Side-chain substitutions in a minibinder against a DUF1667 domain-containing protein

The site on this DUF1667 domain-containing protein posed a problem of mixed chemistry: a binder had to cover nonpolar side chains on a helix and nearby strands while accommodating the charged and hydroxyl groups among them. All structures and changes in binding described here were computed, not measured.

Target sequence: MVDVEEIDLKNVNLEKYDKKVGDSKDFVCVICPNSCRLHVEVGPTGEVDVQGYQCKRGFEYGIQEFLQPIRMLITTMKIENGVLPVIPVRSNKEVPRERIFDAIEVVNQTVAQAPVKMGDILVDNLLDLGIHVIASRDMEAK

Starting binder, 64 residues: SMFDVIDLLDQGKPREAIAELQRLIAEGMSYKKARYAVNRIEAYYLARGMEPPQELLDLIERYN

Predicted structure:
């Protein structure tokens, strides 16, 4: 979770958030019924600017969505005795951004056993976060 | 950015996502980010029973 109050928007660490000068994106704010159309962009000096908000929560929503858009872990996992050598998997809840690459490493070290049904838990309590990695499809055994 | 790859997948444009990833790699995307992006695109194809195109298979071999 990005803490907007602790970010200097006049001098954002663009590399940390995988952004470049000139990056921009539009969002529809979901904080209240106004559904403000937000535009967020990185200016020529590395400043991050938000337009279209009518309240502080909408401003913060735009910054958070722009800087931290990854919500679910979605990747592949090795599987033994399957009709394919890998199975698509996903988390059942959002993984914190700062933990995403740790979570990926856990999946990279895991080997499932065919057969597997869609929704089967393949990693229980990922990183002690109360999050599971589940199969995104069935996988029949060879 | 890597988020552009994800957005293209969300729009149902996996071949465009592959092309964007190739461009990002050429611009110096880190190995760790590239590997995750490759596996994310592979998951898109596998979850839908679609055959990965050759350019994706080449990326999978390079990063896995």
């Amino acid at each position: 979770m990005v803490d907007v109050e602790e970010i200097d928007l006049k001098n954002v660490n663009l590399e940390k958030y995988d952004k470049k000068v000139g990056d921009s994106k539009d969002f529809v704010c979901v904080i209240c019924p106004n559904s403000c159309r937000l535009h967020v962009e990185v200016g020529p000096t590395g400043e991050v600017d938000v337009q279209g908000y009518q309240c502080k929560r909408g401003f913060e929503y735009g910054i958070q969505e722009f800087l931290q858009p990854i919500r679910m872990l979605i990747t592949t996992m090795k599987i033994e005795n399957g009709v394919l050598p890998v199975i698509p998997v996903r988390s059942n809840k959002e993984v914190p951004r700062e933990r995403i690459f740790d979570a990926i490493e856990v999946v990279n070290q895991t080997v499932a056993q065919a057969p597997v049904k869609m929704g089967d838990i393949l990693v229980d309590n990922l990183l002690d976060l109360g999050i599971h990695v589940i199969a995104s499809r069935d996988m029949e055994a060879k | 950015s890597m988020f552009d790859v994800i957005d293209l997948l969300d729009q149902g444009k996996p071949r465009e996502a592959i092309a964007e990833l190739q461009r990002l790699i050429a611009e110096g995307m880190s190995y760790k980010k590239a590997r995750y992006a490759v596996n994310r695109i592979e998951a898109y194809y596998l979850a839908r029973g679609m055959e990965p195109p050759q350019e994706l298979l080449d990326l999978i071999e390079r990063y896995n």

The starting design met the target mainly through its third helix, with further contacts from the first and second. Each step was compared with the reference, meaning the best design up to that point.

In step 1, Lys33Tyr/Glu42Trp in the binder was expected to raise affinity for the target. Position 33 exchanged a salt bridge with target Asp18 for packing on Phe101, while Trp42 kept the contact with target Thr76 and reached Val86. Both rings plausibly buried more nonpolar surface, although neither was tested alone. This variant became the reference.

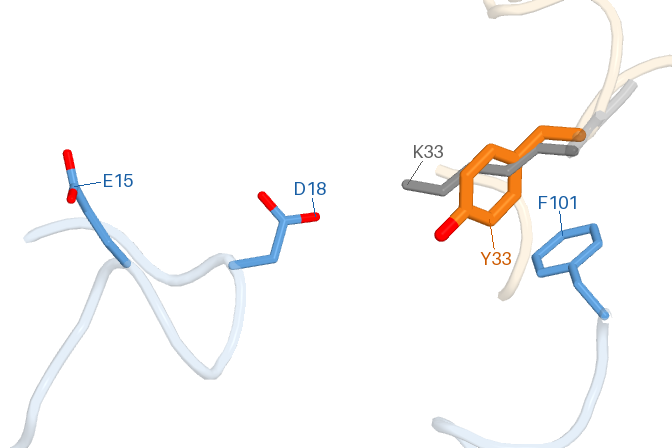
Lys33Tyr near target Glu15, Asp18 and Phe101, with the old side chain gray, the new one orange and target residues blue, as in all close-ups. The close-ups each come from a single predicted structure, whose polar contacts are dashed; the description keeps to bonds found in a majority of the models.

In step 2, Lys32Gln/Leu46Val was predicted to be strongly detrimental to binding. Gln32 still lay against target Phe101. The shorter Val46 retained target Pro88 and a backbone hydrogen bond to Arg137 but no longer reached Val86. Either mutation could have been responsible, and neither was kept.

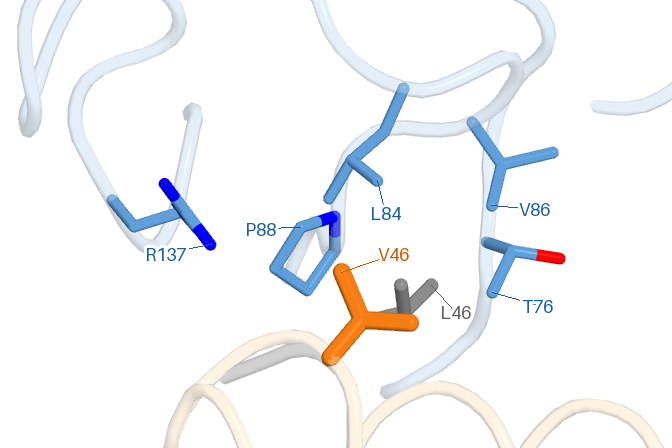
Leu46Val near target Thr76, Leu84, Val86, Pro88 and Arg137.

Under Ile6Asp/Leu46Tyr, step 3, modelled binding was severely impaired. Asp6 gave up a marginal contact with target Arg71. Tyr46 added packing on target Leu84 and a hydrogen bond to the Val86 backbone, but binder Ala47 left Pro88. The added contacts did not explain the decline, and the pair was discarded.

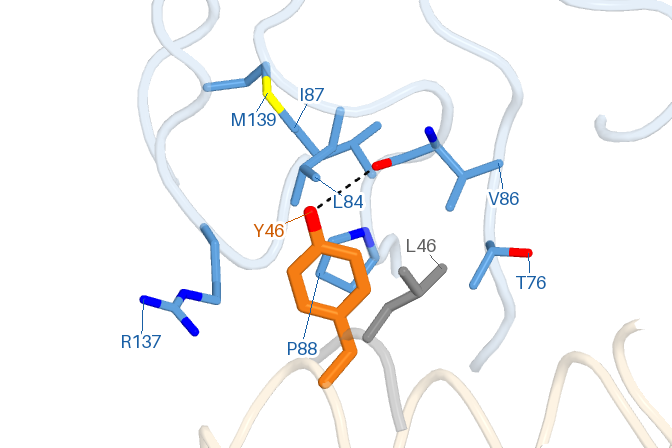
Leu46Tyr near target Leu84, Val86, Pro88 and Arg137.

Per the model, Tyr33Glu in step 4 probably did not alter affinity. Glu33 only grazed target Phe101, so the tyrosine ring appeared dispensable. This pointed to Trp42, or to removal of Lys33, as the source of the earlier gain. The reference retained Tyr33.

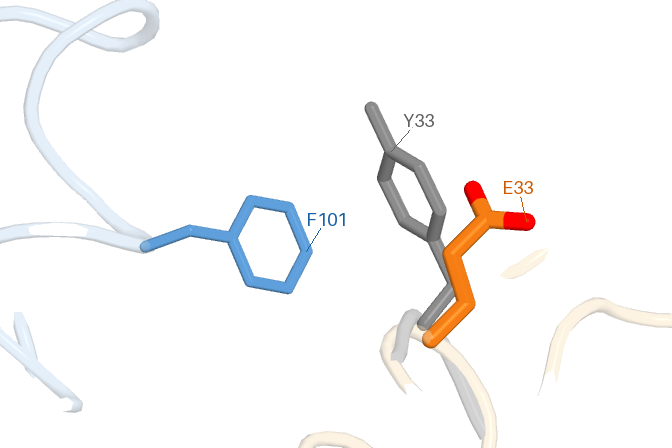
Tyr33Glu beside target Phe101.

In step 5, Arg40Asp was expected to weaken binding. Asp40 still touched target Ile74 but lost arginine's hydrogen bond to the Met72 backbone, and the binder shifted, bringing its Met2 and Phe3 onto target Phe101. A short carboxylate probably suited these largely nonpolar surroundings poorly. Arg40 stayed.

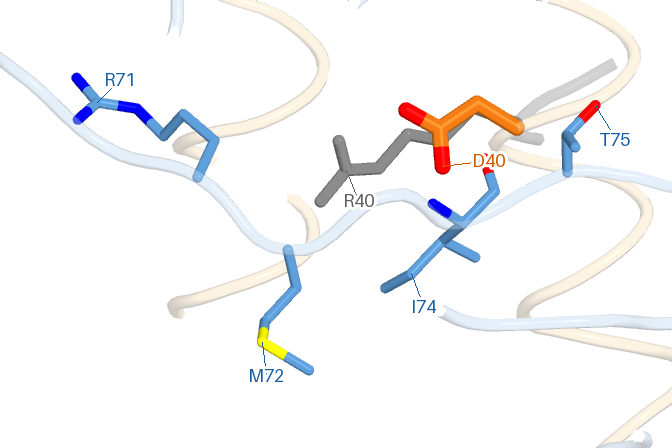
Arg40Asp near target Arg71, Met72, Ile74 and Thr75.

When Lys32Leu was introduced in step 6, predicted binding was greatly weakened. Lys32 had packed against target Phe101, whereas the variant could not be placed reliably on the target and was dropped. Lysine's charge or flexibility may have mattered, but the contacts offered no explanation.

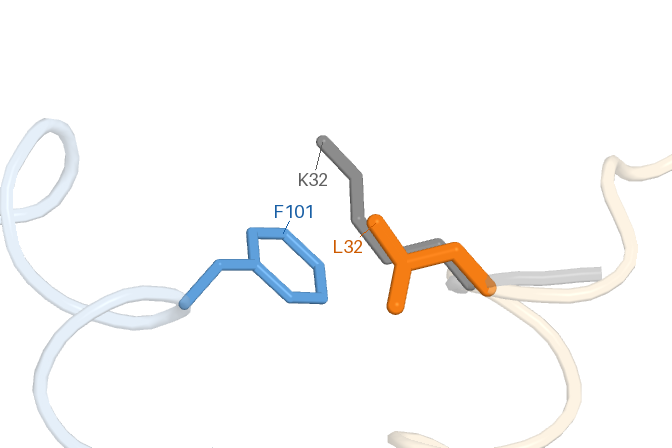
Lys32Leu, overlaid on the reference pose, beside target Phe101.

In step 7, Ala43Tyr was expected to lower affinity sharply. Ala43 had sat against target Thr75 and Pro88. Tyrosine additionally reached target Ile74 and Val89 and hydrogen-bonded to Ser136, but binder Tyr36 lost Leu73 and Ile100, and binder Arg40 lost its bond to Met72. The bulky ring probably disturbed the seating of the helix, and it was not kept.

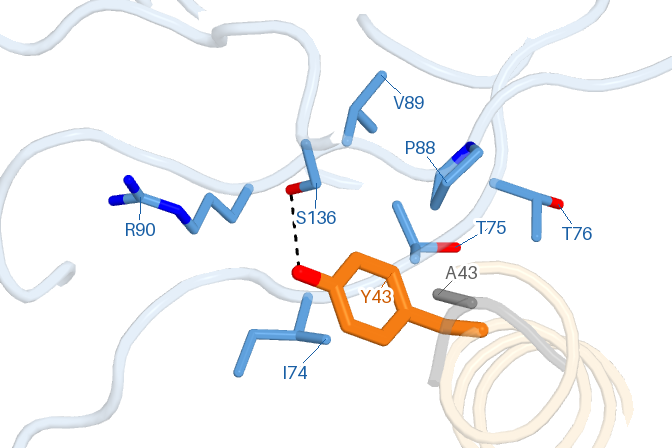
Ala43Tyr near target Ile74, Thr75, Pro88, Val89 and Ser136.

As far as predicted binding went, Lys32Ala/Asn39Ser/Arg40Glu in step 8 was highly detrimental. The original residues had respectively touched target Phe101, brushed Thr75 and Thr76, and engaged Met72 and Ile74. No dependable complex emerged, so the mutations could not be separated, although replacing Lys32 and making position 40 acidic had each been unfavorable before. The reference was unchanged.

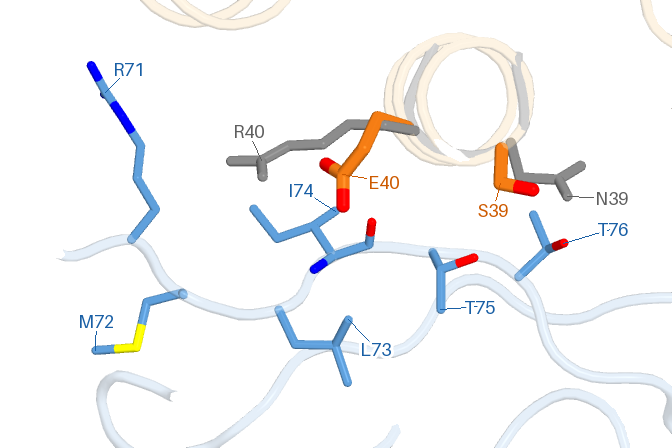
Arg40Glu/Asn39Ser, overlaid on the reference pose, near target Met72, Ile74, Thr75 and Thr76.

Under Leu46Arg, step 9, computed binding was greatly impaired. Leucine had covered target Val86 and Pro88, and with arginine the binding geometry became uncertain. A positive charge was probably ill suited to this nonpolar patch, which also lay close to target Arg137. Leu46 was retained.

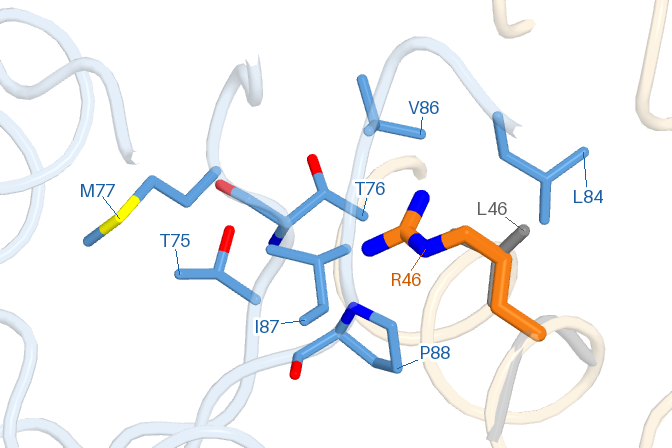
Leu46Arg, overlaid on the reference pose, near target Thr76, Leu84, Val86 and Pro88.

Per the model, Arg40Phe in step 10 probably boosted affinity. Position 40 left target Met72 and Ile74 to pack on Thr75 and Ile104. Binder Met2 and Phe3 moved onto target Phe101, which binder Lys32 released. Since Asp40 had produced similar changes without benefit, burial of the phenyl ring was the likelier cause. This variant became the reference.

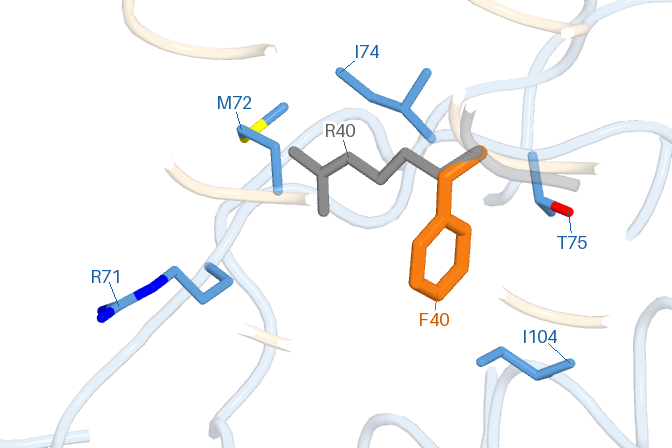
Arg40Phe near target Met72, Ile74, Thr75 and Ile104.

In step 11, Phe3Tyr/Tyr33Ser was expected to weaken binding markedly. Tyr3 kept target Arg97 and Phe101 but lost Ile100, and Ser33 no longer reached Phe101. Given the earlier tolerance at position 33, the added hydroxyl at position 3 was the more likely, though unproven, cause. Both mutations were discarded.

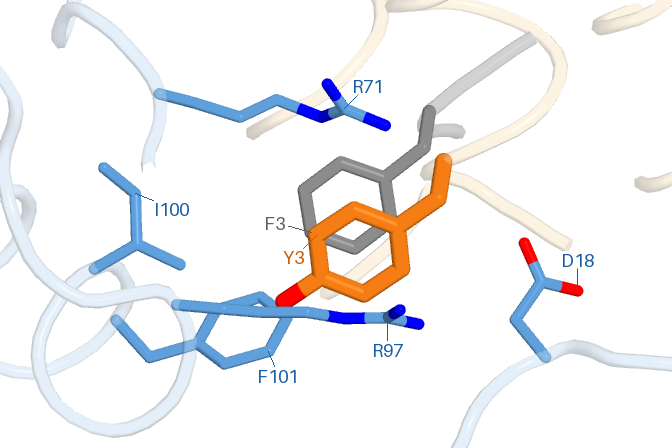
Phe3Tyr near target Arg97, Ile100 and Phe101.

When Tyr36Val/Asn39Leu was introduced in step 12, modelled binding was much weakened. In the reference, Tyr36 hydrogen-bonded to target Glu105 and Asn39 to target Thr76. Both bonds disappeared: Val36 kept only Phe101 and Ile104, and Leu39 made glancing contacts with Thr75, Thr76 and Asn108. Aliphatic groups may have left polar partners unsatisfied, and the pair was dropped.

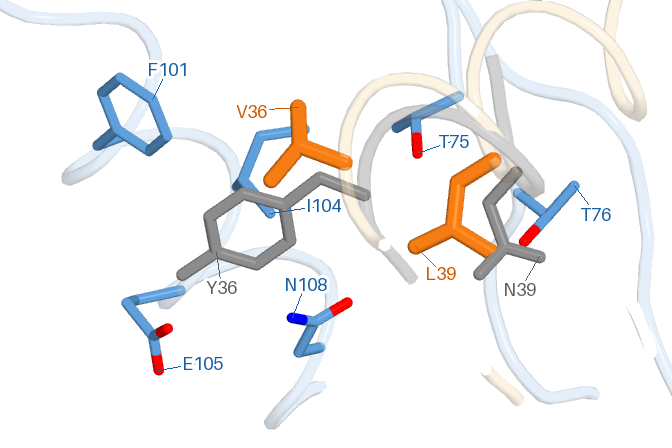
Tyr36Val/Asn39Leu near target Thr76, Phe101, Ile104, Glu105 and Asn108.

In step 13, Asn39Leu/Ala43Val was expected to lower affinity substantially. The variant had no well-defined placement and was set aside. Leucine could not reproduce the hydrogen bond to target Thr76, and a branched valine may have crowded the space that Ala43 occupied against target Ile74, Thr75 and Pro88.

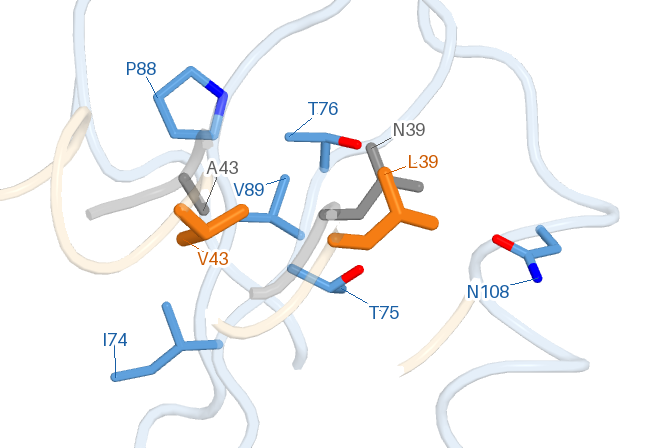
Ala43Val/Asn39Leu, overlaid on the reference pose, near target Ile74, Thr75, Thr76 and Pro88.

In step 14, Ile6Met/Tyr33Glu/Pro52Met was predicted to be beneficial. Met6 packed against target Arg71, which isoleucine had only brushed. Neither Glu33 nor position 52, in a binder loop, touched the target consistently, and binder Phe3 lost Phe101 while Asn39 lost its bond to Thr76. Methionine's longer reach at position 6 was a plausible contributor but was not isolated. All three mutations entered the reference.

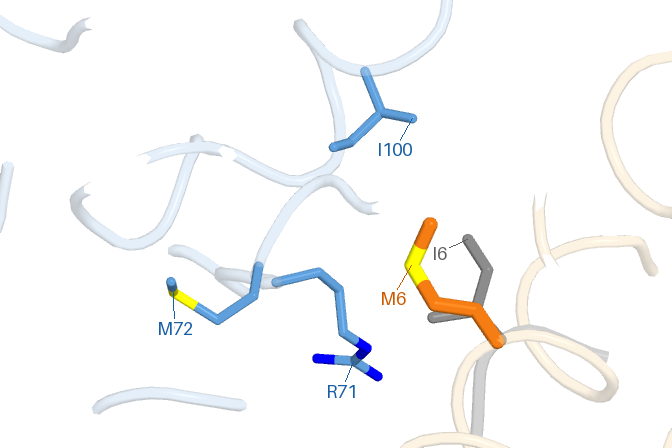
Ile6Met near target Arg71, Met72 and Ile100.

Under Phe3Met, step 15, predicted binding was impaired. Met3 touched target Arg97 and Ile100 just as phenylalanine had, so the contacts did not account for the difference. A flat, rigid ring may have covered this surface better, and Phe3 stayed.

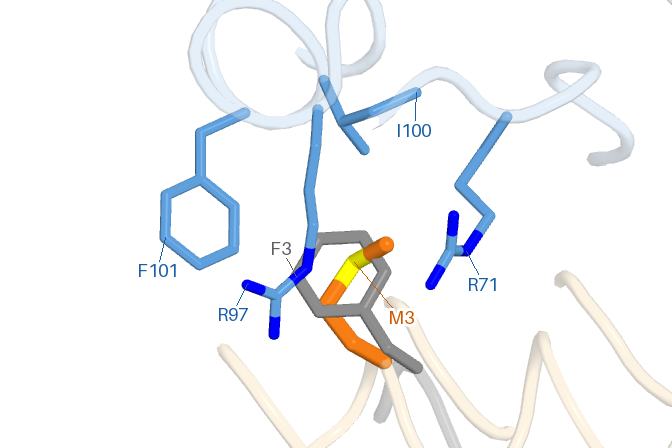
Phe3Met near target Arg71, Arg97, Ile100 and Phe101.

Per the model, Glu33Gln in step 16 probably left affinity intact. Gln33 regained contact with target Phe101, while binder Met6 lost Arg71. Position 33 again appeared permissive, and the reference kept Glu33.

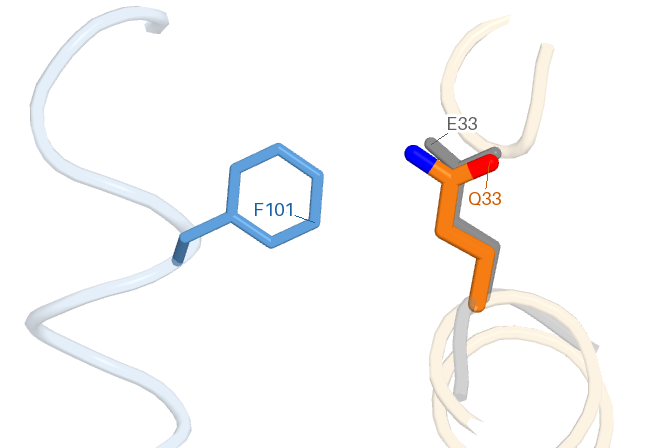
Glu33Gln beside target Phe101.

In step 17, Ala47Asp was expected to leave binding as it was. Asp47 remained on target Pro88 and added a hydrogen bond to Ser136, while binder Ala43 lost Pro88. The new bond may merely have offset this loss and the cost of desolvating a carboxylate. Ala47 was retained.

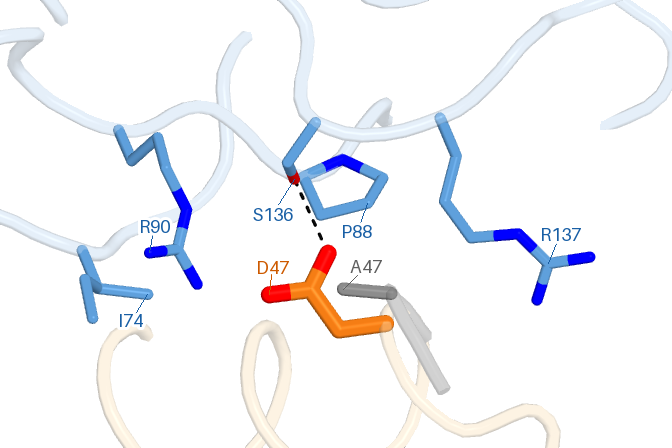
Ala47Asp near target Pro88, Arg90, Ser136 and Arg137.

When Phe3Tyr/Tyr36Phe/Phe40Ile was introduced in step 18, predicted binding was greatly weakened. Tyr3 hydrogen-bonded to the target Arg97 backbone but again lost Ile100. Phe36 lacked the hydroxyl that had bonded to target Glu105, and Ile40 only skimmed Ile104. A new salt bridge from binder Lys32 to Glu105 evidently did not compensate. No single mutation could be blamed, and none was kept.

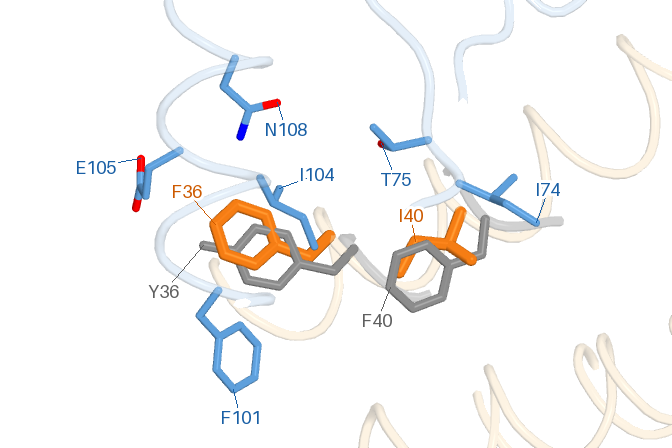
Tyr36Phe/Phe40Ile near target Ile74, Thr75, Phe101, Ile104 and Glu105.

The best design was therefore that of step 14, carrying Ile6Met/Lys33Glu/Arg40Phe/Glu42Trp/Pro52Met relative to the start. It was predicted to bind far better than the starting design, with a confidently modelled interface.

Final binder: SMFDVMDLLDQGKPREAIAELQRLIAEGMSYKEARYAVNFIWAYYLARGMEMPQELLDLIERYN

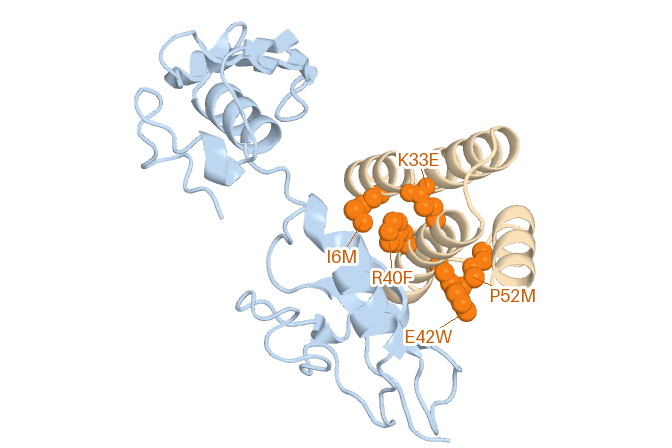
The final complex, with the target pale blue, the binder pale orange and side chains that differ from the start as orange spheres.

Overall, the predictions favored closely fitted nonpolar packing from the binder's third helix: Phe40 on target Ile104, Trp42 on Thr76 and Val86, a small Ala43 against Ile74, Thr75 and Pro88, and Leu46 on Pro88 with its backbone bonded to Arg137. Binder Tyr36 combined packing on target Phe101 and Ile104 with a hydrogen bond to Glu105, although it was never varied alone. From the first helix, the favored design set Met2 on target Phe101, Phe3 on Arg97 and Ile100, and Met6 and a salt-bridging Asp7 on Arg71.

Binder position 33 tolerated tyrosine, glutamate or glutamine, and position 47 alanine or aspartate. The predictions argued against an acid at position 40, bulk at 43, arginine at 46, methionine at 3 and leucine in place of Lys32. Tyrosine at 3, leucine at 39 and valine or tyrosine at 46 were also disfavored, though only in combination with other mutations.